# Substitutions in a minibinder against PqqD

The target is pyrroloquinoline quinone biosynthesis protein PqqD from Alphaproteobacteria.

Target sequence: MIRQSKFVFVVANQDIVFEEFDGEYVILNLASGEYHAVDGSAALIWKLLMDGVCPKSILDTFEAHPNLRVNQIEAFVANLVSKGLIKASDGLDDKVLPNDGKAELLALTTAPKTDMFDDLADLILADPIHDVEEEAGWPVRKPE

Starting binder sequence: EKEIIKILKYYIREYKKALIKLIKIHREIKQSDDENDEEIEEVKKIIKNVFFIYLILIYLLNQ

Co-folded model of the target and the binder:
Amino acid sequence: MIRQSKFVFVVANQDIVFEEFDGEYVILNLASGEYHAVDGSAALIWKLLMDGVCPKSILDTFEAHPNLRVNQIEAFVANLVSKGLIKASDGLDDKVLPNDGKAELLALTTAPKTDMFDDLADLILADPIHDVEEEAGWPVRKPE
Amino acid sequence: EKEIIKILKYYIREYKKALIKLIKIHREIKQSDDENDEEIEEVKKIIKNVFFIYLILIYLLNQ
Repeated sequence: MIRQSKFVFVVANQDIVFEEFDGEYVILNLASGEYHAVDGSAALIWKLLMDGVCPKSILDTFEAHPNLRVNQIEAFVANLVSKGLIKASDGLDDKVLPNDGKAELLALTTAPKTDMFDDLADLILADPIHDVEEEAGWPVRKPE
Repeated sequence: EKEIIKILKYYIREYKKALIKLIKIHREIKQSDDENDEEIEEVKKIIKNVFFIYLILIYLLNQ
């Protein structure tokens, strides 16, 4: 699946929001209330995927990589899909991996991973006006 | 009309950034081993307020 060259990854749906701070990402899933810490190798790969870089070109960098194996990257991306954070989108708008991105990928030494946390889920899911919203028209993630 | 949509999109982006930064700060405080329960609860209150405003802004954009 990831080896097809005609698609890019995008966030799975509108409930997946993320921002970068100091070279790290936090990805929040508004539907589950879970969030994911993404740093190091994972942050670089996340950035390139969200920039629309062709997943195949990212994987090709690891075929002869000095420190990492391609299956570690495949497993990481498959995990992002399985967690409902990203999905494939068919398109011809994919980007070629730029040379500076390739150099950064070749410099990686640790397998990418994310850490999941759910210690804010009760706050995120318990919208303070949620039960009232169904009758009063306040937002419930998919407002009218 | 067009200007209202631009303003809403601007604040949605800013509140999303603030929300996620606050979540990161919350994680950092919990990782510090300082056992700062008061600071954790204060940050969570701020997160709740920012998230509420973020949801209101999304609702307004979708009207």

All structures, and the effect of every substitution, are computed rather than measured.

## 1. I20V

Introducing I20V into the starting binder sharply lowers its predicted affinity. Ile20, in the binder's first helix, packs against the target's Val17, Phe18, Glu19, Phe21 and Val26. Valine, one carbon smaller, exchanges Phe18 for Leu28, and binder Lys16 loses its salt bridge to Glu19. The shorter side chain probably fills this largely nonpolar surface less well. The starting design remains the template, meaning the best design so far.

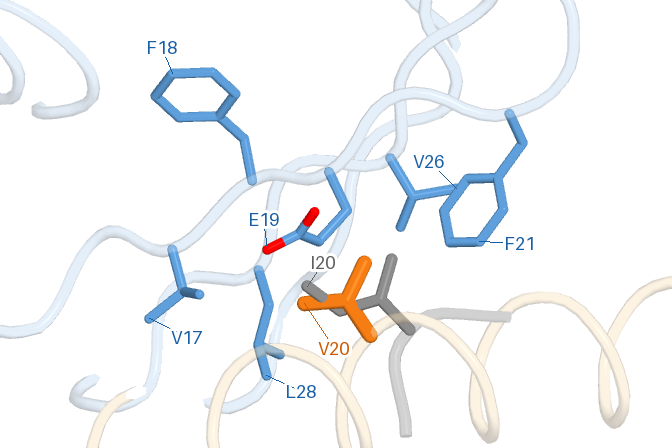
I20V beside target Val17, Phe18, Glu19, Phe21, Val26 and Leu28, with the old side chain gray, the new one orange and target residues blue. These views use one predicted model apiece and draw its polar contacts as dashes; the description keeps to bonds found in a majority of the models.

## 2. K24H

K24H is flagged as a large predicted loss of affinity. Binder Lys24 lies against the target's Phe21 and Val26 and forms a salt bridge with its Glu24. With histidine, the binder cannot be placed reliably on the target. A shorter, mostly uncharged ring is unlikely to supply both the packing and the charge, and the template keeps lysine.

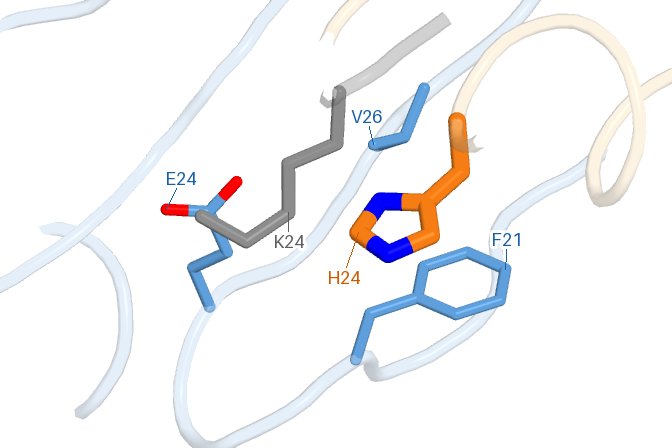
K24H with target Phe21, Glu24 and Val26.

## 3. Q63Y

Against the template, the predicted binding of Q63Y is about equivalent. Neither glutamine nor tyrosine at the binder's C-terminus makes a lasting contact with the target. Binder Ile56 leaves target Trp138 and binder Tyr59 stops packing against target Gly137, which suggests that these contacts matter little. The substitution is not retained.

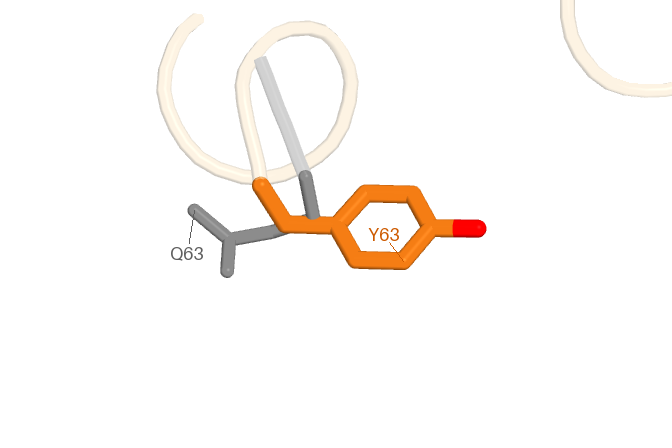
Q63Y, with the old binder laid onto the new pose and no target residue close enough to draw.

## 4. I20A

I20A is expected to leave the binder far less able to bind. The broad contact of Ile20 with the target's strands gives way to a complex with no dependable arrangement. Alanine offers only a methyl group, so this result, like that for valine, points to a need for nonpolar bulk. Isoleucine stays.

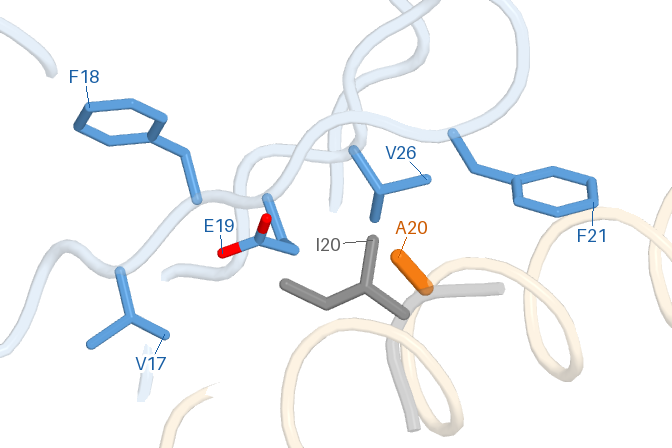
I20A with target Val17, Phe18, Glu19, Phe21 and Val26.

## 5. L55H

Introducing L55H lowers predicted affinity. Leu55, in the binder's second helix, only grazes target Pro139, and histidine only grazes Pro128. Elsewhere, target Leu123 loses binder Ile47 and gains Lys44 as a packing partner. These small shifts do not clearly explain the loss, and the template is unchanged.

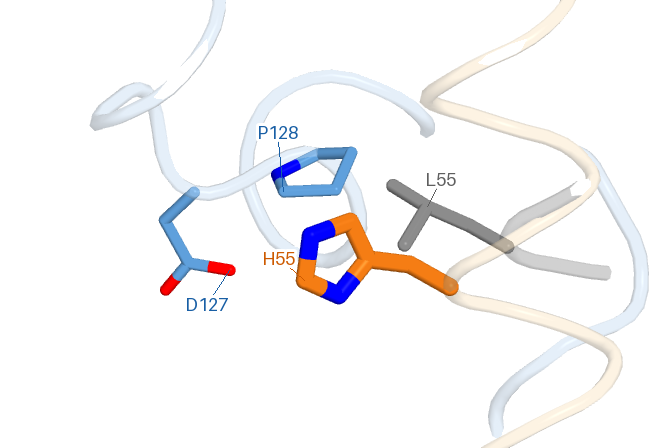
L55H near target Asp127 and Pro128.

## 6. K16F

For K16F, the prediction flags a steep drop in affinity. Binder Lys16 packs against target Val17 and Glu19 and pairs with the latter's charge. Phenylalanine keeps the packing and adds Phe18, while binder Arg13 takes over the salt bridge. However, binder Ile20 loses Val17 and Phe18, and binder Leu19 loses target Leu28. The ring may gain its contact at the expense of its neighbors, and lysine is kept.

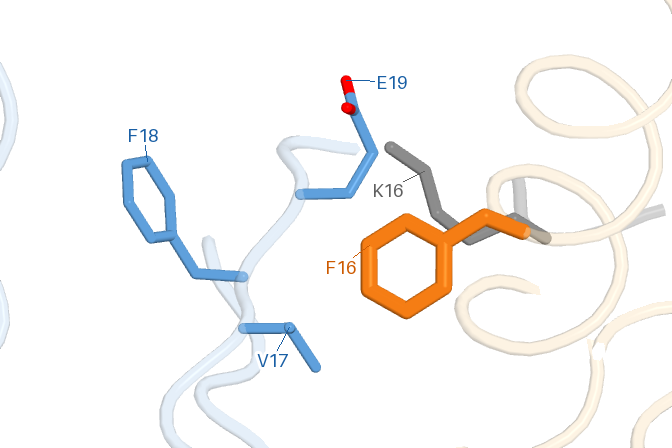
K16F with target Val17, Phe18 and Glu19.

## 7. F51S

Compared with the template, F51S is predicted to bind less well. Phe51, in the binder's second helix, rests on target Leu30 and Ile124. Serine gives up both packing contacts and hydrogen bonds to the Ile124 backbone. Binder Arg27 also loses its hydrogen bond to target Tyr35. The one new bond apparently cannot offset these losses, and serine is not adopted.

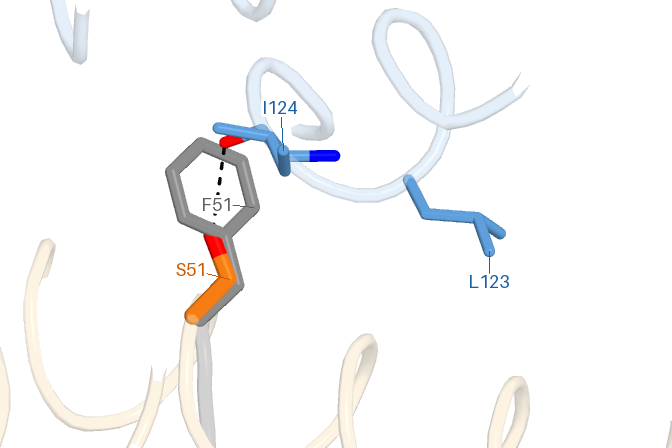
F51S with target Leu123 and Ile124, the old binder laid onto the new pose.

## 8. I23M+I56N

I23M+I56N is expected to weaken binding greatly. Binder Ile23 sits against the target's Leu28, Tyr35 and Leu120, while Ile56 touches Trp138. With a flexible methionine and a polar asparagine in their places, no trustworthy complex emerges. Either could disrupt nonpolar packing, but their effects cannot be separated, and neither is carried forward.

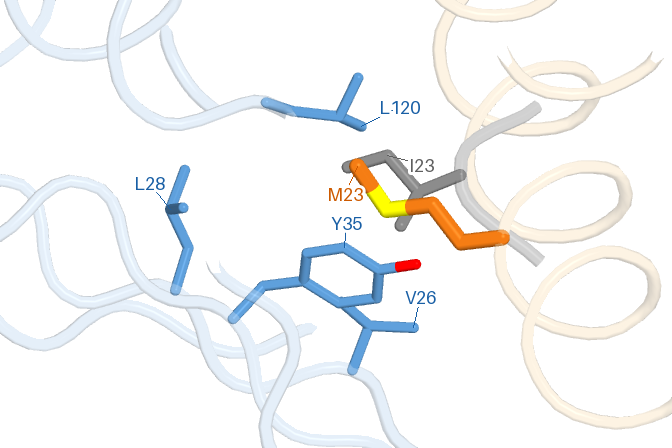
I23M with target Val26, Leu28, Tyr35 and Leu120.

## 9. I20K

Introducing I20K greatly reduces predicted affinity. The isoleucine's packing across the target's strands is replaced by an uncertain binding position. Lysine is long enough to reach them, but it probably pays heavily for burying its charge there, even with target Glu19 nearby. The template retains Ile20.

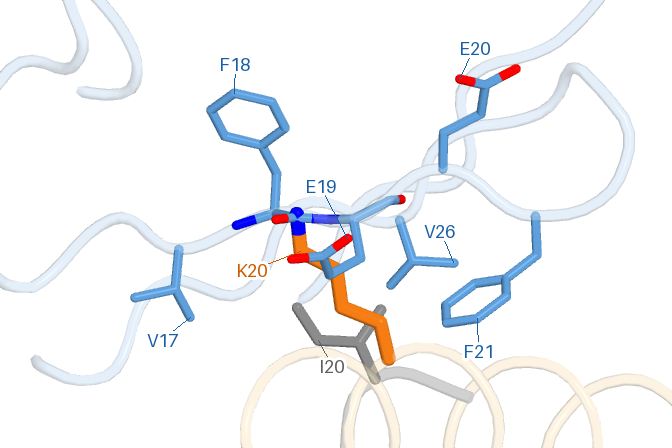
I20K with target Val17 through Phe21 and Val26, the variant laid onto the earlier design's pose.

## 10. F51K

F51K is flagged as a predicted gain in affinity. Unlike phenylalanine, lysine does not pack against target Leu30, but it keeps Ile124 and hydrogen bonds to the backbone of Leu123, Ile124 and Ala126. Its amino group probably caps the exposed carbonyls at the end of a short target helix. Serine, by comparison, bonds only to Ile124 and provides no packing. The F51K design becomes the template.

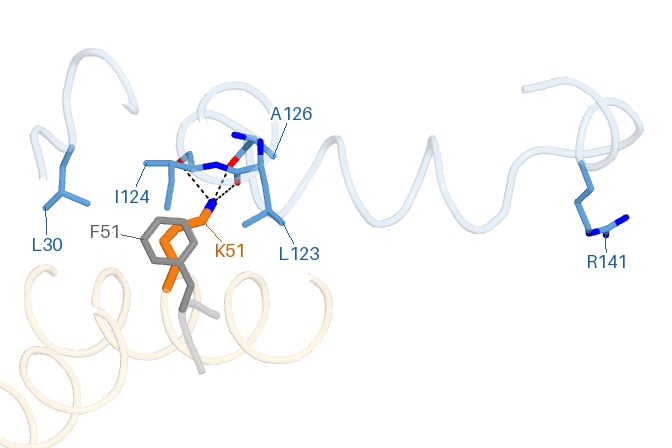
F51K with target Leu30, Leu123, Ile124, Ala126 and Arg141.

## 11. E1N+I20L

Set against the new template, E1N+I20L is predicted to bind better. The binder's first residue has no persistent target contact in either form. Leu20 keeps all of the isoleucine's partners and adds target Leu28, while binder Ile23 gains target Val26. Leucine's different branching may fit the surface more fully, although no variant tests it without E1N. Both substitutions enter the template.

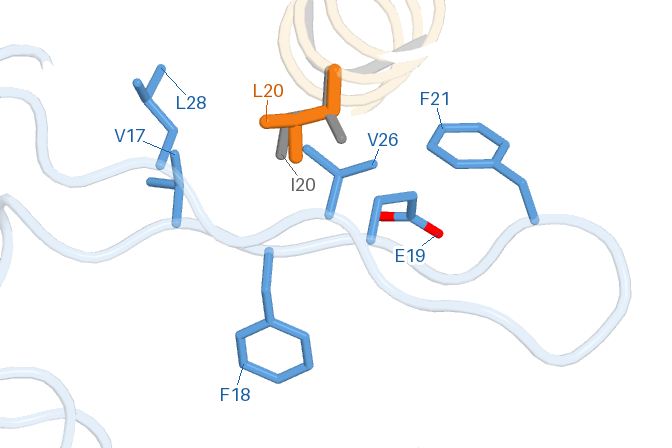
I20L with target Val17, Phe18, Glu19, Phe21, Val26 and Leu28.

## 12. K30E

K30E is expected to leave the binder about as able to bind as before. Binder Lys30 forms a salt bridge with target Asp119, whereas glutamate puts a like charge beside it. The tolerance may reflect an exposed site where water screens the charges, and binder Arg27 also pairs with Asp119. The template keeps lysine.

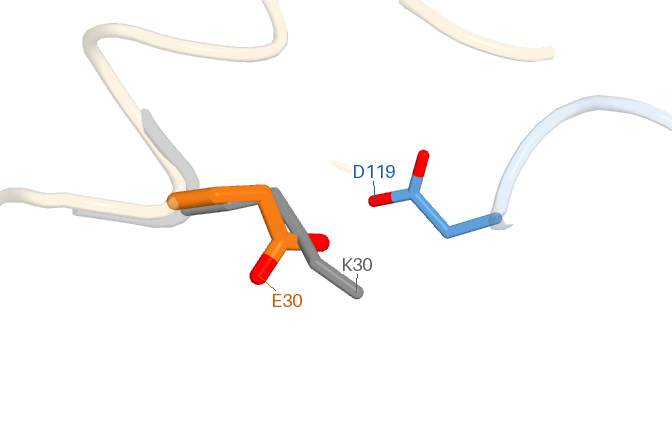
K30E beside target Asp119.

## 13. L20Y+K51R

Introducing L20Y+K51R lowers predicted affinity by a wide margin. Tyr20 loses the leucine's contacts with target Val17 and Phe21, and neighboring binder residues also lose packing. Arg51 bonds only to the Leu123 backbone and packs against that residue instead of Ile124. Both larger groups may fit poorly, but the loss cannot be assigned to either, and both are dropped.

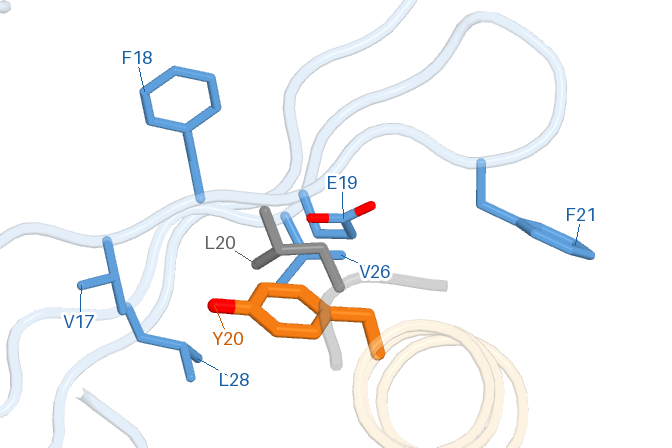
L20Y with target Val17, Phe18, Glu19, Phe21, Val26 and Leu28.

## 14. K21V+K48W

K21V+K48W is flagged as a predicted loss of affinity. Binder Val21 touches target Phe21, as the lysine did, and Trp48 keeps target Leu123 while adding Pro128. Binder Phe52 gains target Pro139, but binder Leu20 loses target Leu28. Added peripheral packing may be disturbing the central fit, though the responsible substitution is unresolved. Neither is retained.

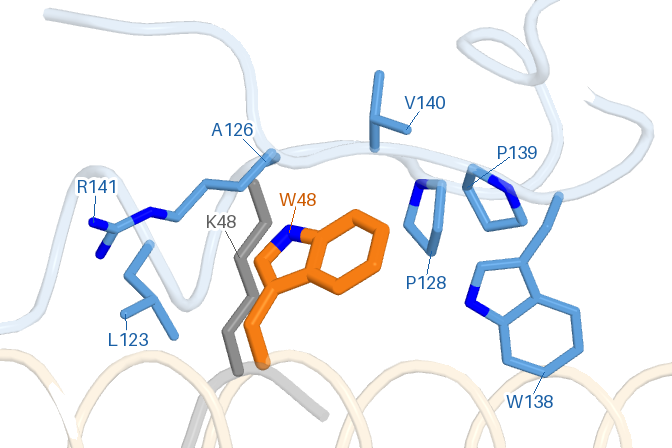
K48W with target Leu123, Ala126, Pro128 and Trp138 through Arg141.

## 15. F52Y

The predicted binding of F52Y roughly matches that of the template. Binder Phe52, which touched target Trp138 in the starting design, lies against Pro128 in the current one. Tyrosine preserves this contact, and its hydroxyl finds no new partner. Phenylalanine stays.

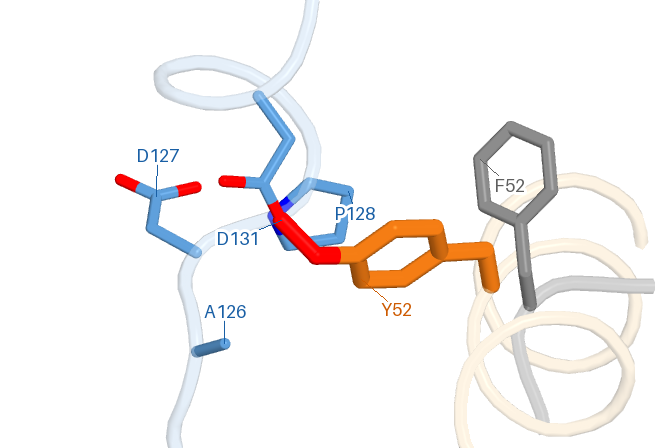
F52Y with target Ala126, Asp127, Pro128 and Asp131.

## 16. F52M

F52M is expected to leave binding essentially unchanged. Methionine gives up the ring's contact with target Pro128 and makes no consistent replacement. Together with the tyrosine result, this suggests that binder position 52 contributes little. The template is unchanged.

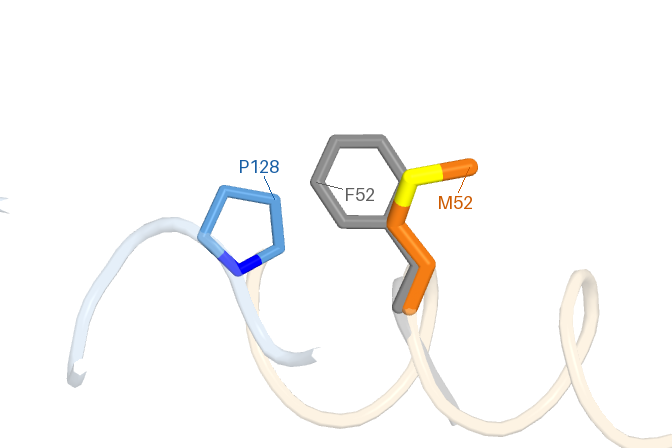
F52M near target Pro128.

## What the predictions favor

The best design is the template from step 11, carrying E1N+I20L+F51K. It is predicted to bind far better than the starting design, with a confidently modelled interface.

Final binder sequence: NKEIIKILKYYIREYKKALLKLIKIHREIKQSDDENDEEIEEVKKIIKNVKFIYLILIYLLNQ

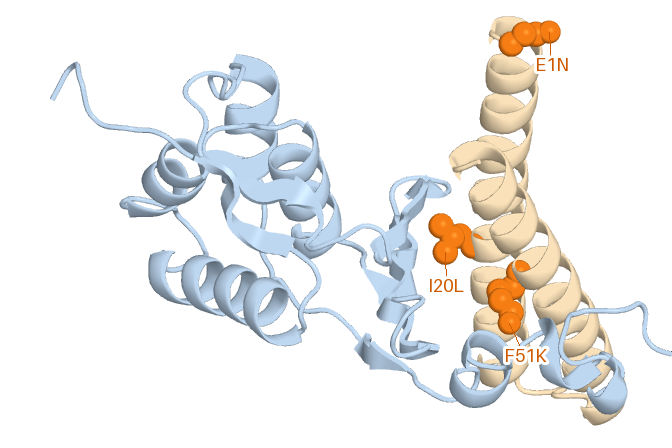
The final complex, with the target pale blue, the binder pale orange and side chains that differ from the start as orange spheres.

On the binder's first helix, the predictions favor a medium-sized aliphatic side chain at position 20, covering the target's strands from Val17 to Leu28. Leucine is present in the best design, and isoleucine also serves. Lys16 and Lys24 flank this position, each combining packing with a salt bridge, to target Glu19 and Glu24 respectively. Binder Ile23 extends the nonpolar contact to target Tyr35 and Leu120, and Arg27 links Tyr35, Phe117 and Asp119, although neither position is tested alone.

On the second helix, binder Lys44, Ile47 and Lys48 together cover target Leu120 and Leu123. Position 51 favors lysine, which can pack against Ile124 while donating hydrogen bonds to the surrounding target backbone. Binder positions 30, 52 and 63 tolerate the substitutions tried.

The predictions disfavor small or positively charged residues at binder position 20, phenylalanine at 16, histidine at 24 or 55, and serine at 51. The pairs I23M+I56N, L20Y+K51R and K21V+K48W are also disfavored. Additional contacts appear useful only when they preserve the packing around position 20.